# Fitting a nanobody to a NIPSNAP protein

A site that mixes charged side chains, a tryptophan ring and the backbone of a β-strand poses a chemical problem: a binder has to cover nonpolar surface while giving each polar group it buries a partner to replace water. Here that site belongs to a NIPSNAP protein from Actinomycetes, and the sequence shown may be just one domain of it.

Target sequence: MPRTTQLRTYTIKPEMLDAWLGLWHTEIVPLRRAHGFEIGLAWVDREHSRFVWLIAYDGEDGFAAANARYWNSPERERMPLQPEDYLVGSEVRDVEPA

Starting nanobody (VHH): EVQLVESGGGLVQPGGSLTLSCAASGFLIGAYAMAWYRQAPGKKRELVAGVRNGRRTKYMDSVKGRFTISRDNAKNSVYLQMNSLRAEDTAVYYCAATDLDNINKKYWGQGTLVTVSS

Modelled complex:
């Protein structure tokens, strides 16, 4: 399967922004890497409470299969972070190098 | 193309059982929260049962102990086992999928009719 890179834009509840950033760094990033994902750059727009980041996967089984394994893993199930507790919206787009 | 196709609805007597099935195509349900909703005539659509990415389930109070939701990621399918059916369970039942990575993205099936007649 070819490499898949996703640009993810999250709108975060303003009162949860700092908590999201902490948990993203401590919980999401390490577990995503353990499942073979590459974590690219990430940005926060504090004025609009938006978080933008890149995630990629180039394993032979493809991004969708790896993503399903991540979500079904015991570690993800135990994670104290559920998206709906932090996010009011999200946008996910496939992107490629310019 | 993304589709959710429900099956297994029908006419059943009170106290009877039915198994509803929902087959997904065009996406892998493993990254989705899966649920069954129902809508009776003149009522709002209501959540019946849900199962997140793992084994965590939730049920509306009136069906707890009688209905069981399950998922089979290998078959890309979700099921609702309905036992001890009552007339109040008569409704169109809908399968729904919510993308765990894209929380505004929700897919709906076309529904399957369950009629519990006295």
């Amino acid at each position: 399967m070819p490499r898949t890179t996703q640009l993810r834009t999250y709108t975060i509840k303003p009162e949860m922004l700092d908590a999201w950033l902490g948990l993203w760094h401590t919980e999401i990033v390490p577990l995503r890497r353990a499942h073979g994902f590459e974590i690219g750059l990430a940005w926060v727009d504090r004025e609009h409470s938006r978080f933008v980041w890149l995630i990629a996967y180039d394993g032979e089984d493809g991004f969708a299969a790896a993503n399903a394994r991540y979500w079904n893993s015991p570690e993800r199930e135990r994670m104290p972070l559920q998206p709906e507790d932090y996010l009011v919206g999200s946008e996910v787009r496939d992107v490629e190098p310019a | 193309e993304v589709q959710l196709v429900e099956s297994g609805g029908g006419l059943v007597q009170p106290g009877g059982s039915l198994t509803l099935s929902c087959a997904a195509s065009g996406f892998l349900i493993g990254a989705y929260a899966m649920a069954w909703y129902r809508q009776a005539p003149g009522k709002k659509r209501e959540l019946v049962a849900g199962v997140r990415n793992g084994r965590r389930t939730k049920y509306m109070d009136s069906v707890k102990g009688r209905f069981t939701i399950s998922r089979d990621n290998a078959k890309n399918s979700v099921y609702l086992q309905m036992n001890s059916l009552r007339a109040e369970d008569t409704a169109v039942y809908y399968c729904a999928a919510t993308d765990l990575d894209n929380i505004n993205k929700k897919y709906w099936g076309q529904g399957t009719l369950v009629t519990v007649s006295s």

All structures here are computed, so every effect on binding is a prediction and not a measurement. Residues are numbered sequentially along each chain, not by an antibody scheme. Mutations are always in the nanobody, whose binding loops are CDR1, CDR2 and CDR3. Each variant is compared with the parent sequence, the best design so far, and replaces it only if predicted to bind more tightly.

## 1. L28F/N53M

Problem: What happens when L28F puts an aromatic ring in CDR1 and N53M puts methionine in CDR2?

Solution: The variant is predicted to bind more weakly. In the parent sequence, Leu28 rests against target Ala64, while Asn53 touches target Trp71 and hydrogen-bonds to its backbone. Methionine's side chain cannot donate such a bond, but the variant has no reliable placement, so neither mutation can be singled out.

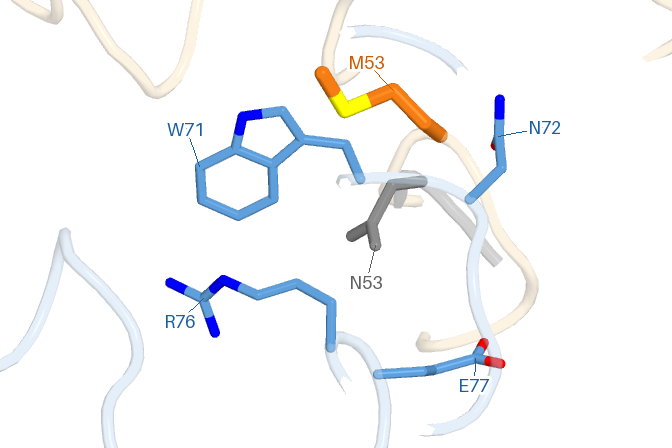
N53M is shown with the old side chain in gray, the new one in orange, and target Trp71, Asn72, Arg76 and Glu77 in blue. Throughout, dashed lines are the polar contacts of just the one model drawn; the text goes by what most predictions agree on, which may be fewer bonds.

## 2. N53L

Problem: How does N53L, which replaces a CDR2 amide with a hydrocarbon of similar shape, affect binding?

Solution: With leucine, the nanobody is predicted to bind more weakly. Leu53 still touches target Trp71 but loses the hydrogen bond, and the backbone of binder Arg55 loses its bond to target Glu77. Shape alone seems a poor substitute for the amide's polarity.

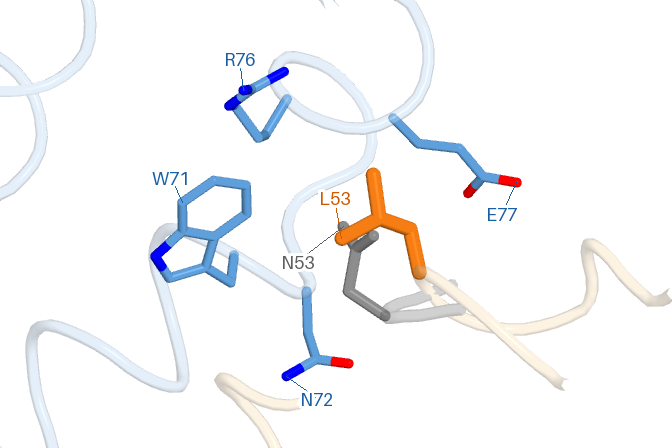
N53L is shown with target Trp71, Asn72, Arg76 and Glu77.

## 3. A31L

Problem: A31L enlarges a small nonpolar side chain in CDR1. What follows?

Solution: This variant is predicted to bind more weakly. Ala31 lies against target Trp71, whereas Leu31 meets target Ala68. Binder Leu28 leaves target Ala64, and binder Gly30 loses its backbone hydrogen bond to target Asn72. The bulk probably displaces CDR1, outweighing some packing gained in the other loops.

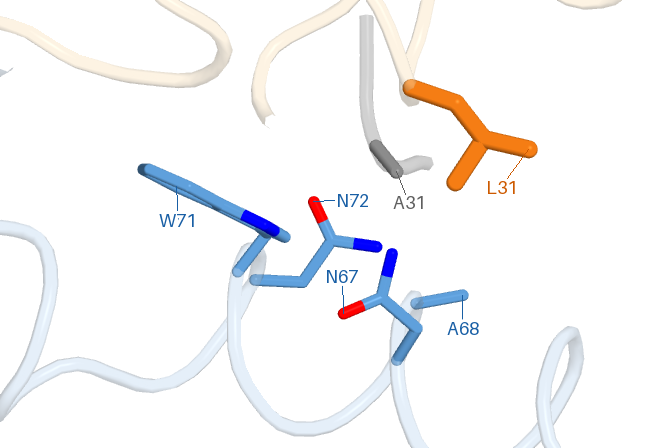
A31L appears with target Asn67, Ala68, Trp71 and Asn72.

## 4. N53I

Problem: What is the effect of N53I, which brings a β-branched side chain into CDR2?

Solution: The isoleucine variant is predicted to bind more weakly. Ile53 contacts target Trp71 and Arg76 but cannot make asparagine's hydrogen bond, and binder Leu28 loses target Ala64. As with leucine, nonpolar contact apparently does not repay the missing bond.

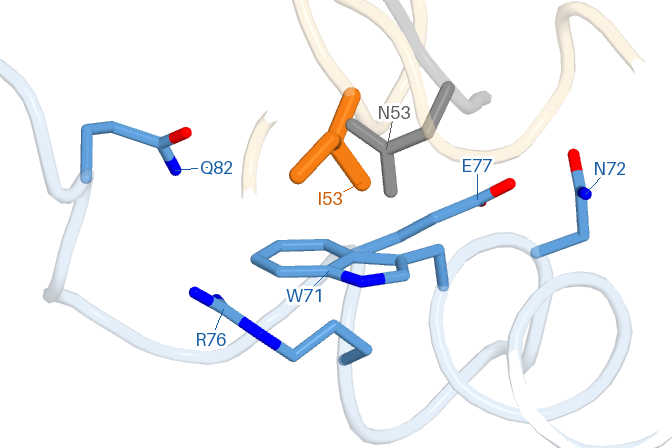
N53I is drawn with target Trp71, Asn72, Arg76, Glu77 and Gln82.

## 5. R52L/L100P

Problem: R52L removes a charge from CDR2, and L100P places proline in CDR3. How does the pair fare?

Solution: The double mutant is predicted to bind more weakly. Leucine cannot reproduce the salt bridge from binder Arg52 to target Glu84 or its hydrogen bond to target Gln82. Proline may also distort the loop where Leu100 meets target Trp71. The modelled complex is too uncertain to confirm either explanation.

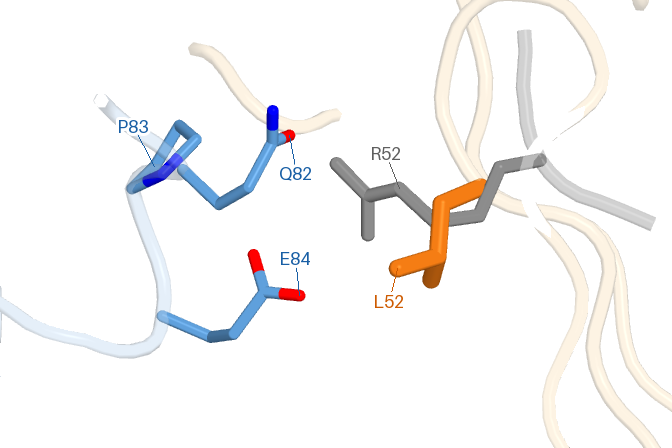
R52L is shown with target Gln82, Pro83 and Glu84.

## 6. D101T

Problem: What does D101T do by exchanging a CDR3 carboxylate for a neutral, hydroxyl-bearing side chain?

Solution: It gives a nanobody predicted to bind more weakly. Asp101 forms salt bridges with target Arg8 and Arg32 and hydrogen bonds with target Asn67 and Trp71. Thr101 gives these up, keeping a backbone bond to target Ser90 and touching target Tyr10. This cluster of positive charges and hydrogen-bond donors appears to need an acidic partner.

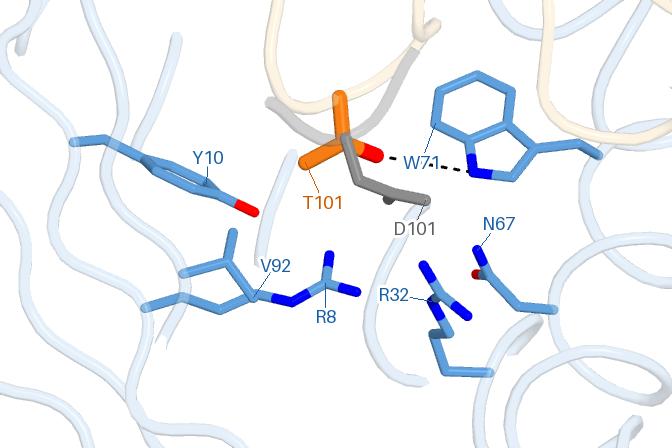
D101T appears with target Arg8, Tyr10, Arg32, Asn67, Trp71 and Val92.

## 7. L28R/G30K

Problem: L28R/G30K adds two long, positive side chains to CDR1. Which way does binding move?

Solution: The variant is predicted to bind far more weakly. In the parent sequence, Leu28 touches target Ala64 and the Gly30 backbone bonds to target Asn72. No dependable arrangement emerges for the variant, so crowding or unwelcome charge beside this target helix is only a possible cause.

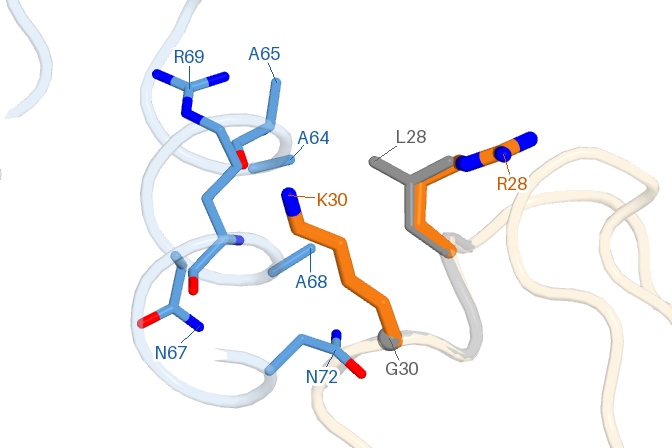
L28R/G30K is laid onto the parent's pose, with target Ala64, Ala65, Asn67, Ala68, Arg69 and Asn72.

## 8. A31M

Problem: How does A31M, with its flexible, unbranched side chain, compare with alanine in CDR1?

Solution: The methionine version is predicted to bind more weakly. Met31 keeps target Trp71 and also reaches Asn67 and Ala68. However, binder Leu28 loses its packing, and the backbones of binder Gly30 and Arg55 lose their hydrogen bonds to the target. The local gain seems to cost the surrounding fit.

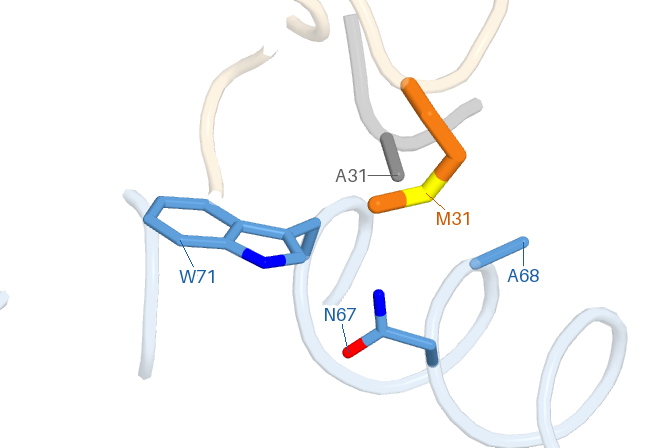
A31M is drawn with target Asn67, Ala68 and Trp71.

## 9. G54K

Problem: What results when G54K replaces a CDR2 glycine with lysine?

Solution: The variant is predicted to bind more tightly and becomes the parent sequence. Gly54 only grazes target Glu77, and Lys54 has no lasting target contact, so direct contacts do not explain the gain. Elsewhere, binder Leu28 picks up target Ala65, binder Asn53 shifts its packing from target Trp71 to Glu77, and binder Arg55 nears the like-charged target Arg78. An indirect effect on loop shape is plausible.

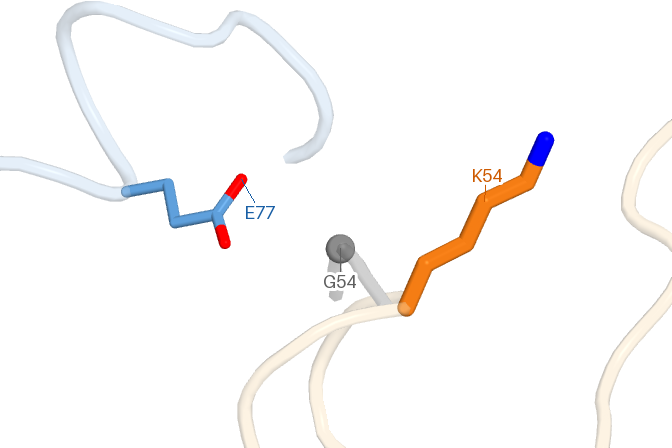
G54K is shown with target Glu77.

## 10. T98I

Problem: T98I keeps a β-branch in CDR3 but removes the hydroxyl. What is the outcome?

Solution: This design is predicted to bind more weakly. Neither Thr98 nor Ile98 consistently touches the target, and the contacts leave the result unexplained. Threonine might help support the loop from within.

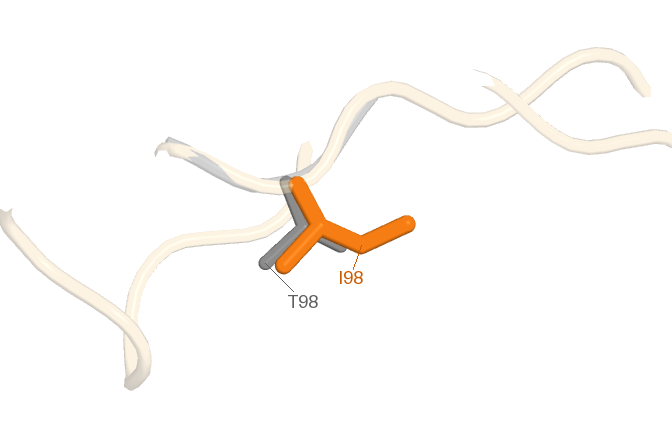
T98I is shown with no target residue close enough to draw.

## 11. A31F

Problem: What happens when A31F turns a CDR1 methyl group into an aromatic side chain?

Solution: The nanobody is predicted to bind far more weakly. Ala31 fits against target Trp71, but the Phe31 variant cannot be placed with confidence. Since leucine and methionine also do worse than alanine, limited room is the likeliest reason.

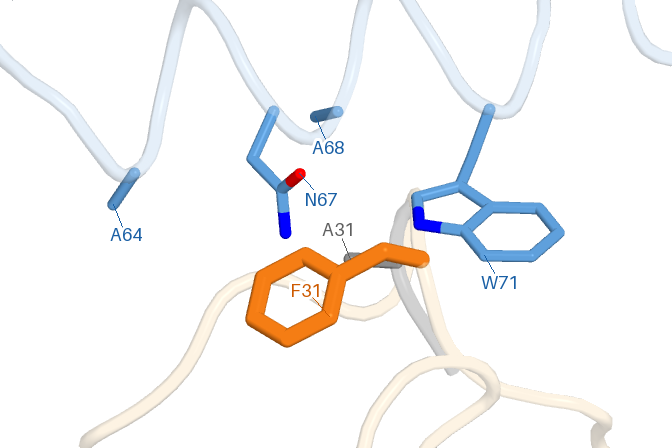
A31F appears with target Ala64, Asn67, Ala68 and Trp71.

## 12. L100V

Problem: L100V shortens a nonpolar side chain in CDR3. How does binding respond?

Solution: With valine, the design is predicted to bind more weakly. Both side chains touch target Trp71, though the longer leucine may cover the ring better. Binder Arg52 also stops packing against target Gln82, while binder Arg55 moves away from target Arg78, so the contacts give no single clear cause.

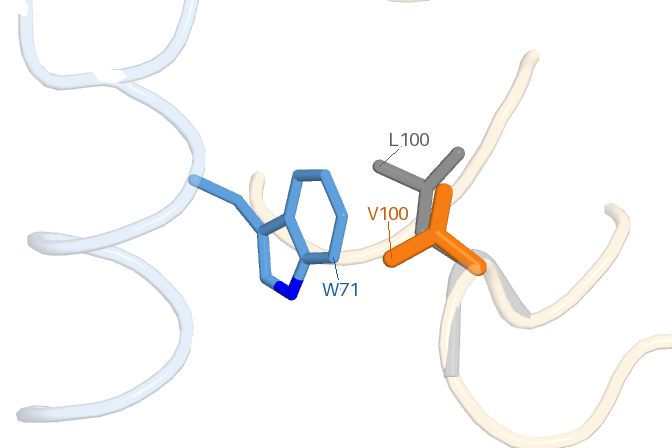
L100V is drawn with target Trp71.

## 13. R56L/N104H

Problem: What comes of combining R56L, which removes a CDR2 charge, with N104H, which adds an imidazole ring to CDR3?

Solution: The combination is predicted to bind more weakly. Arg56 hydrogen-bonds to the backbone of target Glu77 and touches target Gln82, while Leu56 merely rests against Glu77. His104 trades asparagine's bond to the target Ser90 backbone for bonds to the backbone of Val88 and Gly89, and binder Ile103 loses contact with Gly89. Either mutation could be responsible.

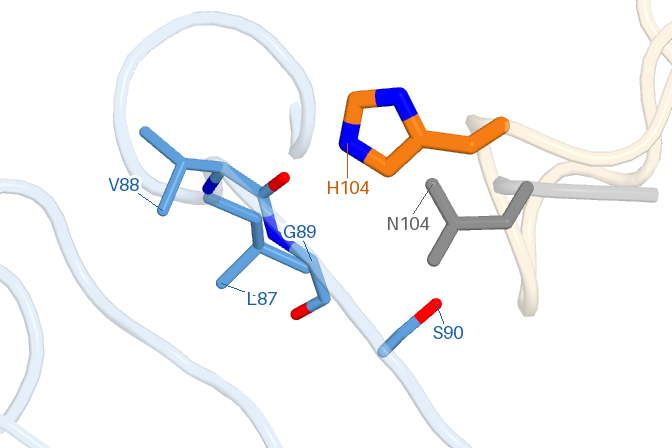
N104H is shown with target Leu87, Val88, Gly89 and Ser90.

## 14. G30A/R52F

Problem: G30A adds a methyl group to CDR1, and R52F swaps a CDR2 charge for an aromatic ring. What is their joint effect?

Solution: The variant is predicted to bind more tightly, so both mutations join G54K in the parent sequence. Ala30 nestles against target Ala68 and Asn72, replacing glycine's backbone hydrogen bond. Phe52 lies against target Glu84, giving up arginine's salt bridge there and its bond to target Gln82. Binder Leu28 leaves target Ala64 and Ala65. The new packing may outweigh these losses, but the credit cannot be divided between the mutations.

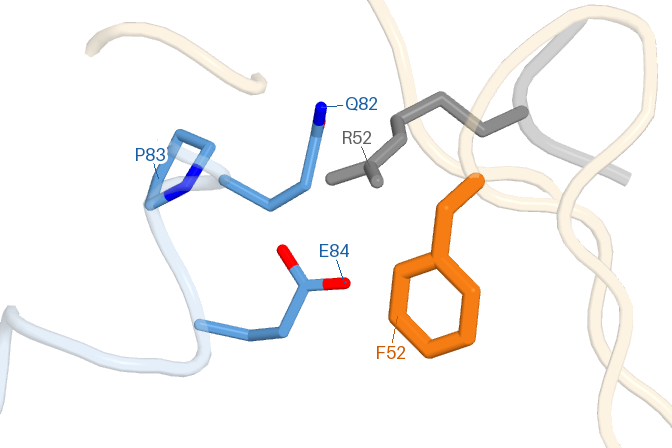
R52F appears with target Gln82, Pro83 and Glu84.

## 15. A30G/I103T

Problem: What happens when A30G restores the CDR1 glycine while I103T makes CDR3 more polar?

Solution: The resulting nanobody is predicted to bind more weakly. Gly30 recovers its backbone bond to target Asn72 but loses alanine's packing. Thr103 makes additional hydrogen bonds with target Ser90, yet no longer covers target Leu87, Val88 and Gly89 as isoleucine does. Both mutations trade packing for hydrogen bonds, apparently a poor exchange in at least one place.

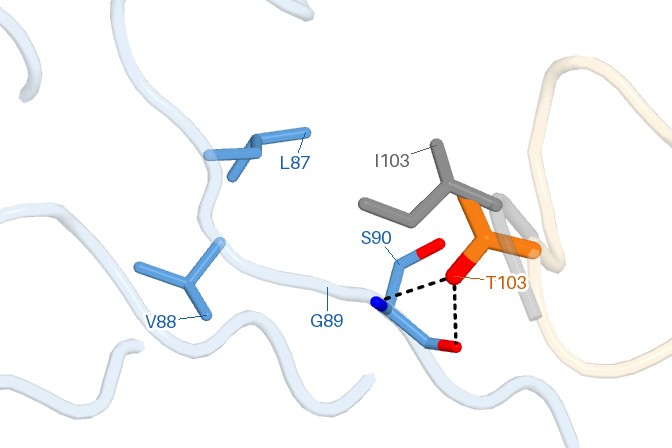
I103T is drawn with target Leu87, Val88, Gly89 and Ser90.

## 16. L28T/N53S

Problem: L28T/N53S puts small hydroxyl-bearing side chains in CDR1 and CDR2. How does the variant compare?

Solution: It is predicted to bind more weakly. In this parent sequence, Leu28 sits against target Ala68, which Thr28 hardly reaches. Ser53 hydrogen-bonds to target Glu77, where Asn53 simply makes close contact. Lost packing may outweigh the new bond, although the two mutations are not tested separately.

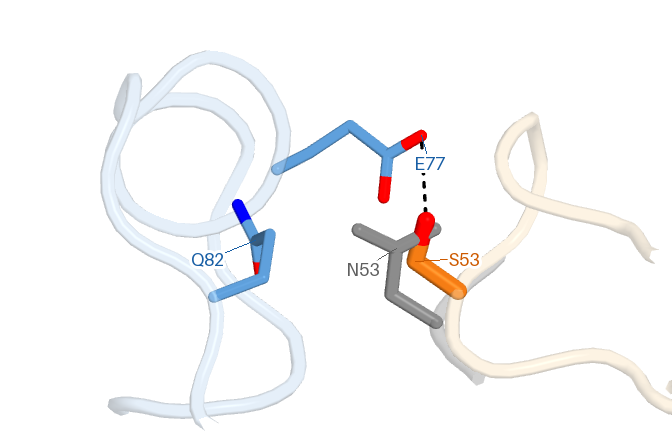
N53S is shown with target Glu77 and Gln82.

## 17. N102D

Problem: N102D converts a CDR3 amide into a carboxylate of nearly the same size. What does that do?

Solution: The variant is predicted to bind far more tightly and becomes the parent sequence. Asp102 keeps asparagine's contact with target Val92 and adds a hydrogen bond to target Ser90, one that Asn102 makes in the starting design but not in the immediate parent. The backbone of binder Asp101 also switches its bond from target Ser90 to Tyr10. A charged acceptor may seat the loop better, though these modest changes only partly explain so large a gain.

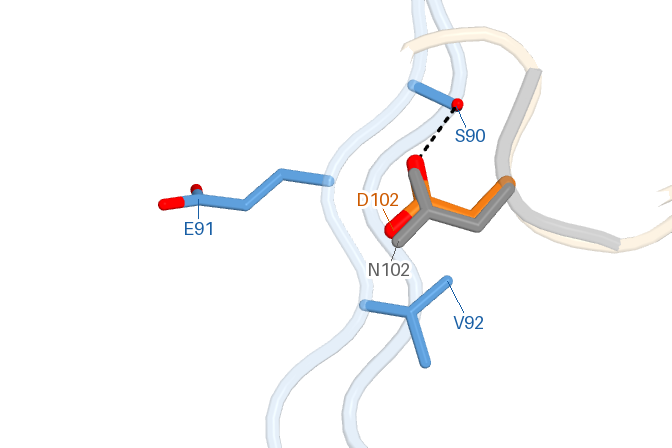
N102D appears with target Ser90, Glu91 and Val92.

## 18. N53K/D101S

Problem: N53K adds a positive charge to CDR2, and D101S removes a negative one from CDR3. What is the result?

Solution: This variant is predicted to bind far more weakly. Ser101 makes only a hydrogen bond to target Arg8, losing aspartate's salt bridges and wider network. Where Asn53 just brushes target Glu77, Lys53 bonds to target Gln82 and the backbone of Arg76 and Glu77, but sits near the positive charge of Arg76. Binder Arg55 also loses its salt bridge to target Glu77. Given D101T, the missing carboxylate probably contributes, and lysine may add to the cost.

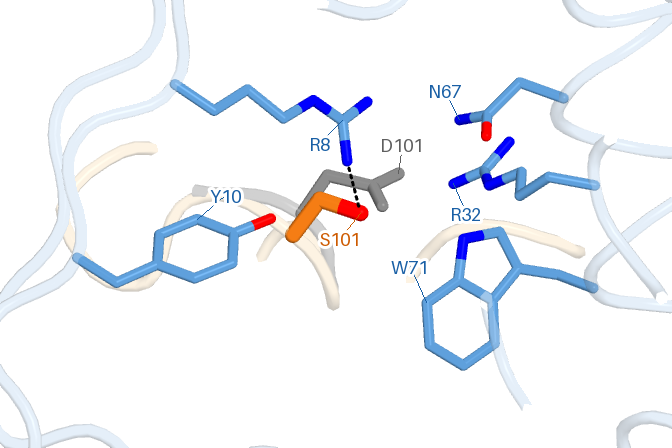
D101S is drawn with target Arg8, Tyr10, Arg32, Asn67 and Trp71.

## What this target wants from a binder

The best design is variant 17, which carries G30A/R52F/G54K/N102D. It is predicted to bind far more tightly than the starting nanobody, and its interface is modelled with confidence.

Final sequence: EVQLVESGGGLVQPGGSLTLSCAASGFLIAAYAMAWYRQAPGKKRELVAGVFNKRRTKYMDSVKGRFTISRDNAKNSVYLQMNSLRAEDTAVYYCAATDLDDINKKYWGQGTLVTVSS

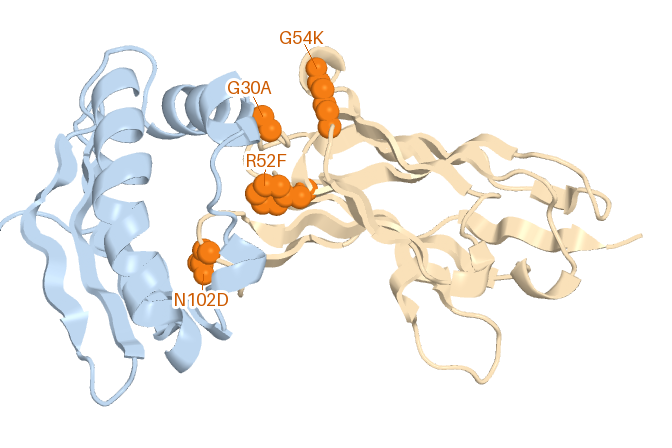
The whole final complex is shown with the target in pale blue, the binder in pale orange and the side chains that differ from the start as orange spheres.

The predictions favor a CDR3 with an acidic pair between two nonpolar residues. Binder Asp101 engages target Arg8, Arg32, Asn67 and Trp71, and binder Asp102 bonds to target Ser90. On either side, Leu100 covers target Trp71 and Ile103 lies along target Leu87 to Gly89, followed by Asn104, which bonds to the target backbone.

In CDR1, they favor compact nonpolar contact with the target helix: alanines at positions 30 and 31, with Leu28 reaching target Ala68. In CDR2, Arg55 and Arg56 pair with target Glu77 and Glu84, while framework Asn73 bonds to target Asn72. The predictions also favor binder Asn53, Lys54 and Thr98, although none has a firm target contact in the final model. Ala30 and Phe52 are supported only as a pair.

The predictions argue against removing the Asp101 carboxylate, enlarging Ala31, shortening Leu100, making position 53 nonpolar, or placing long positive side chains at both 28 and 30. They also suggest judging each mutation by the whole interface, since a side chain can gain contacts while its neighbors lose theirs.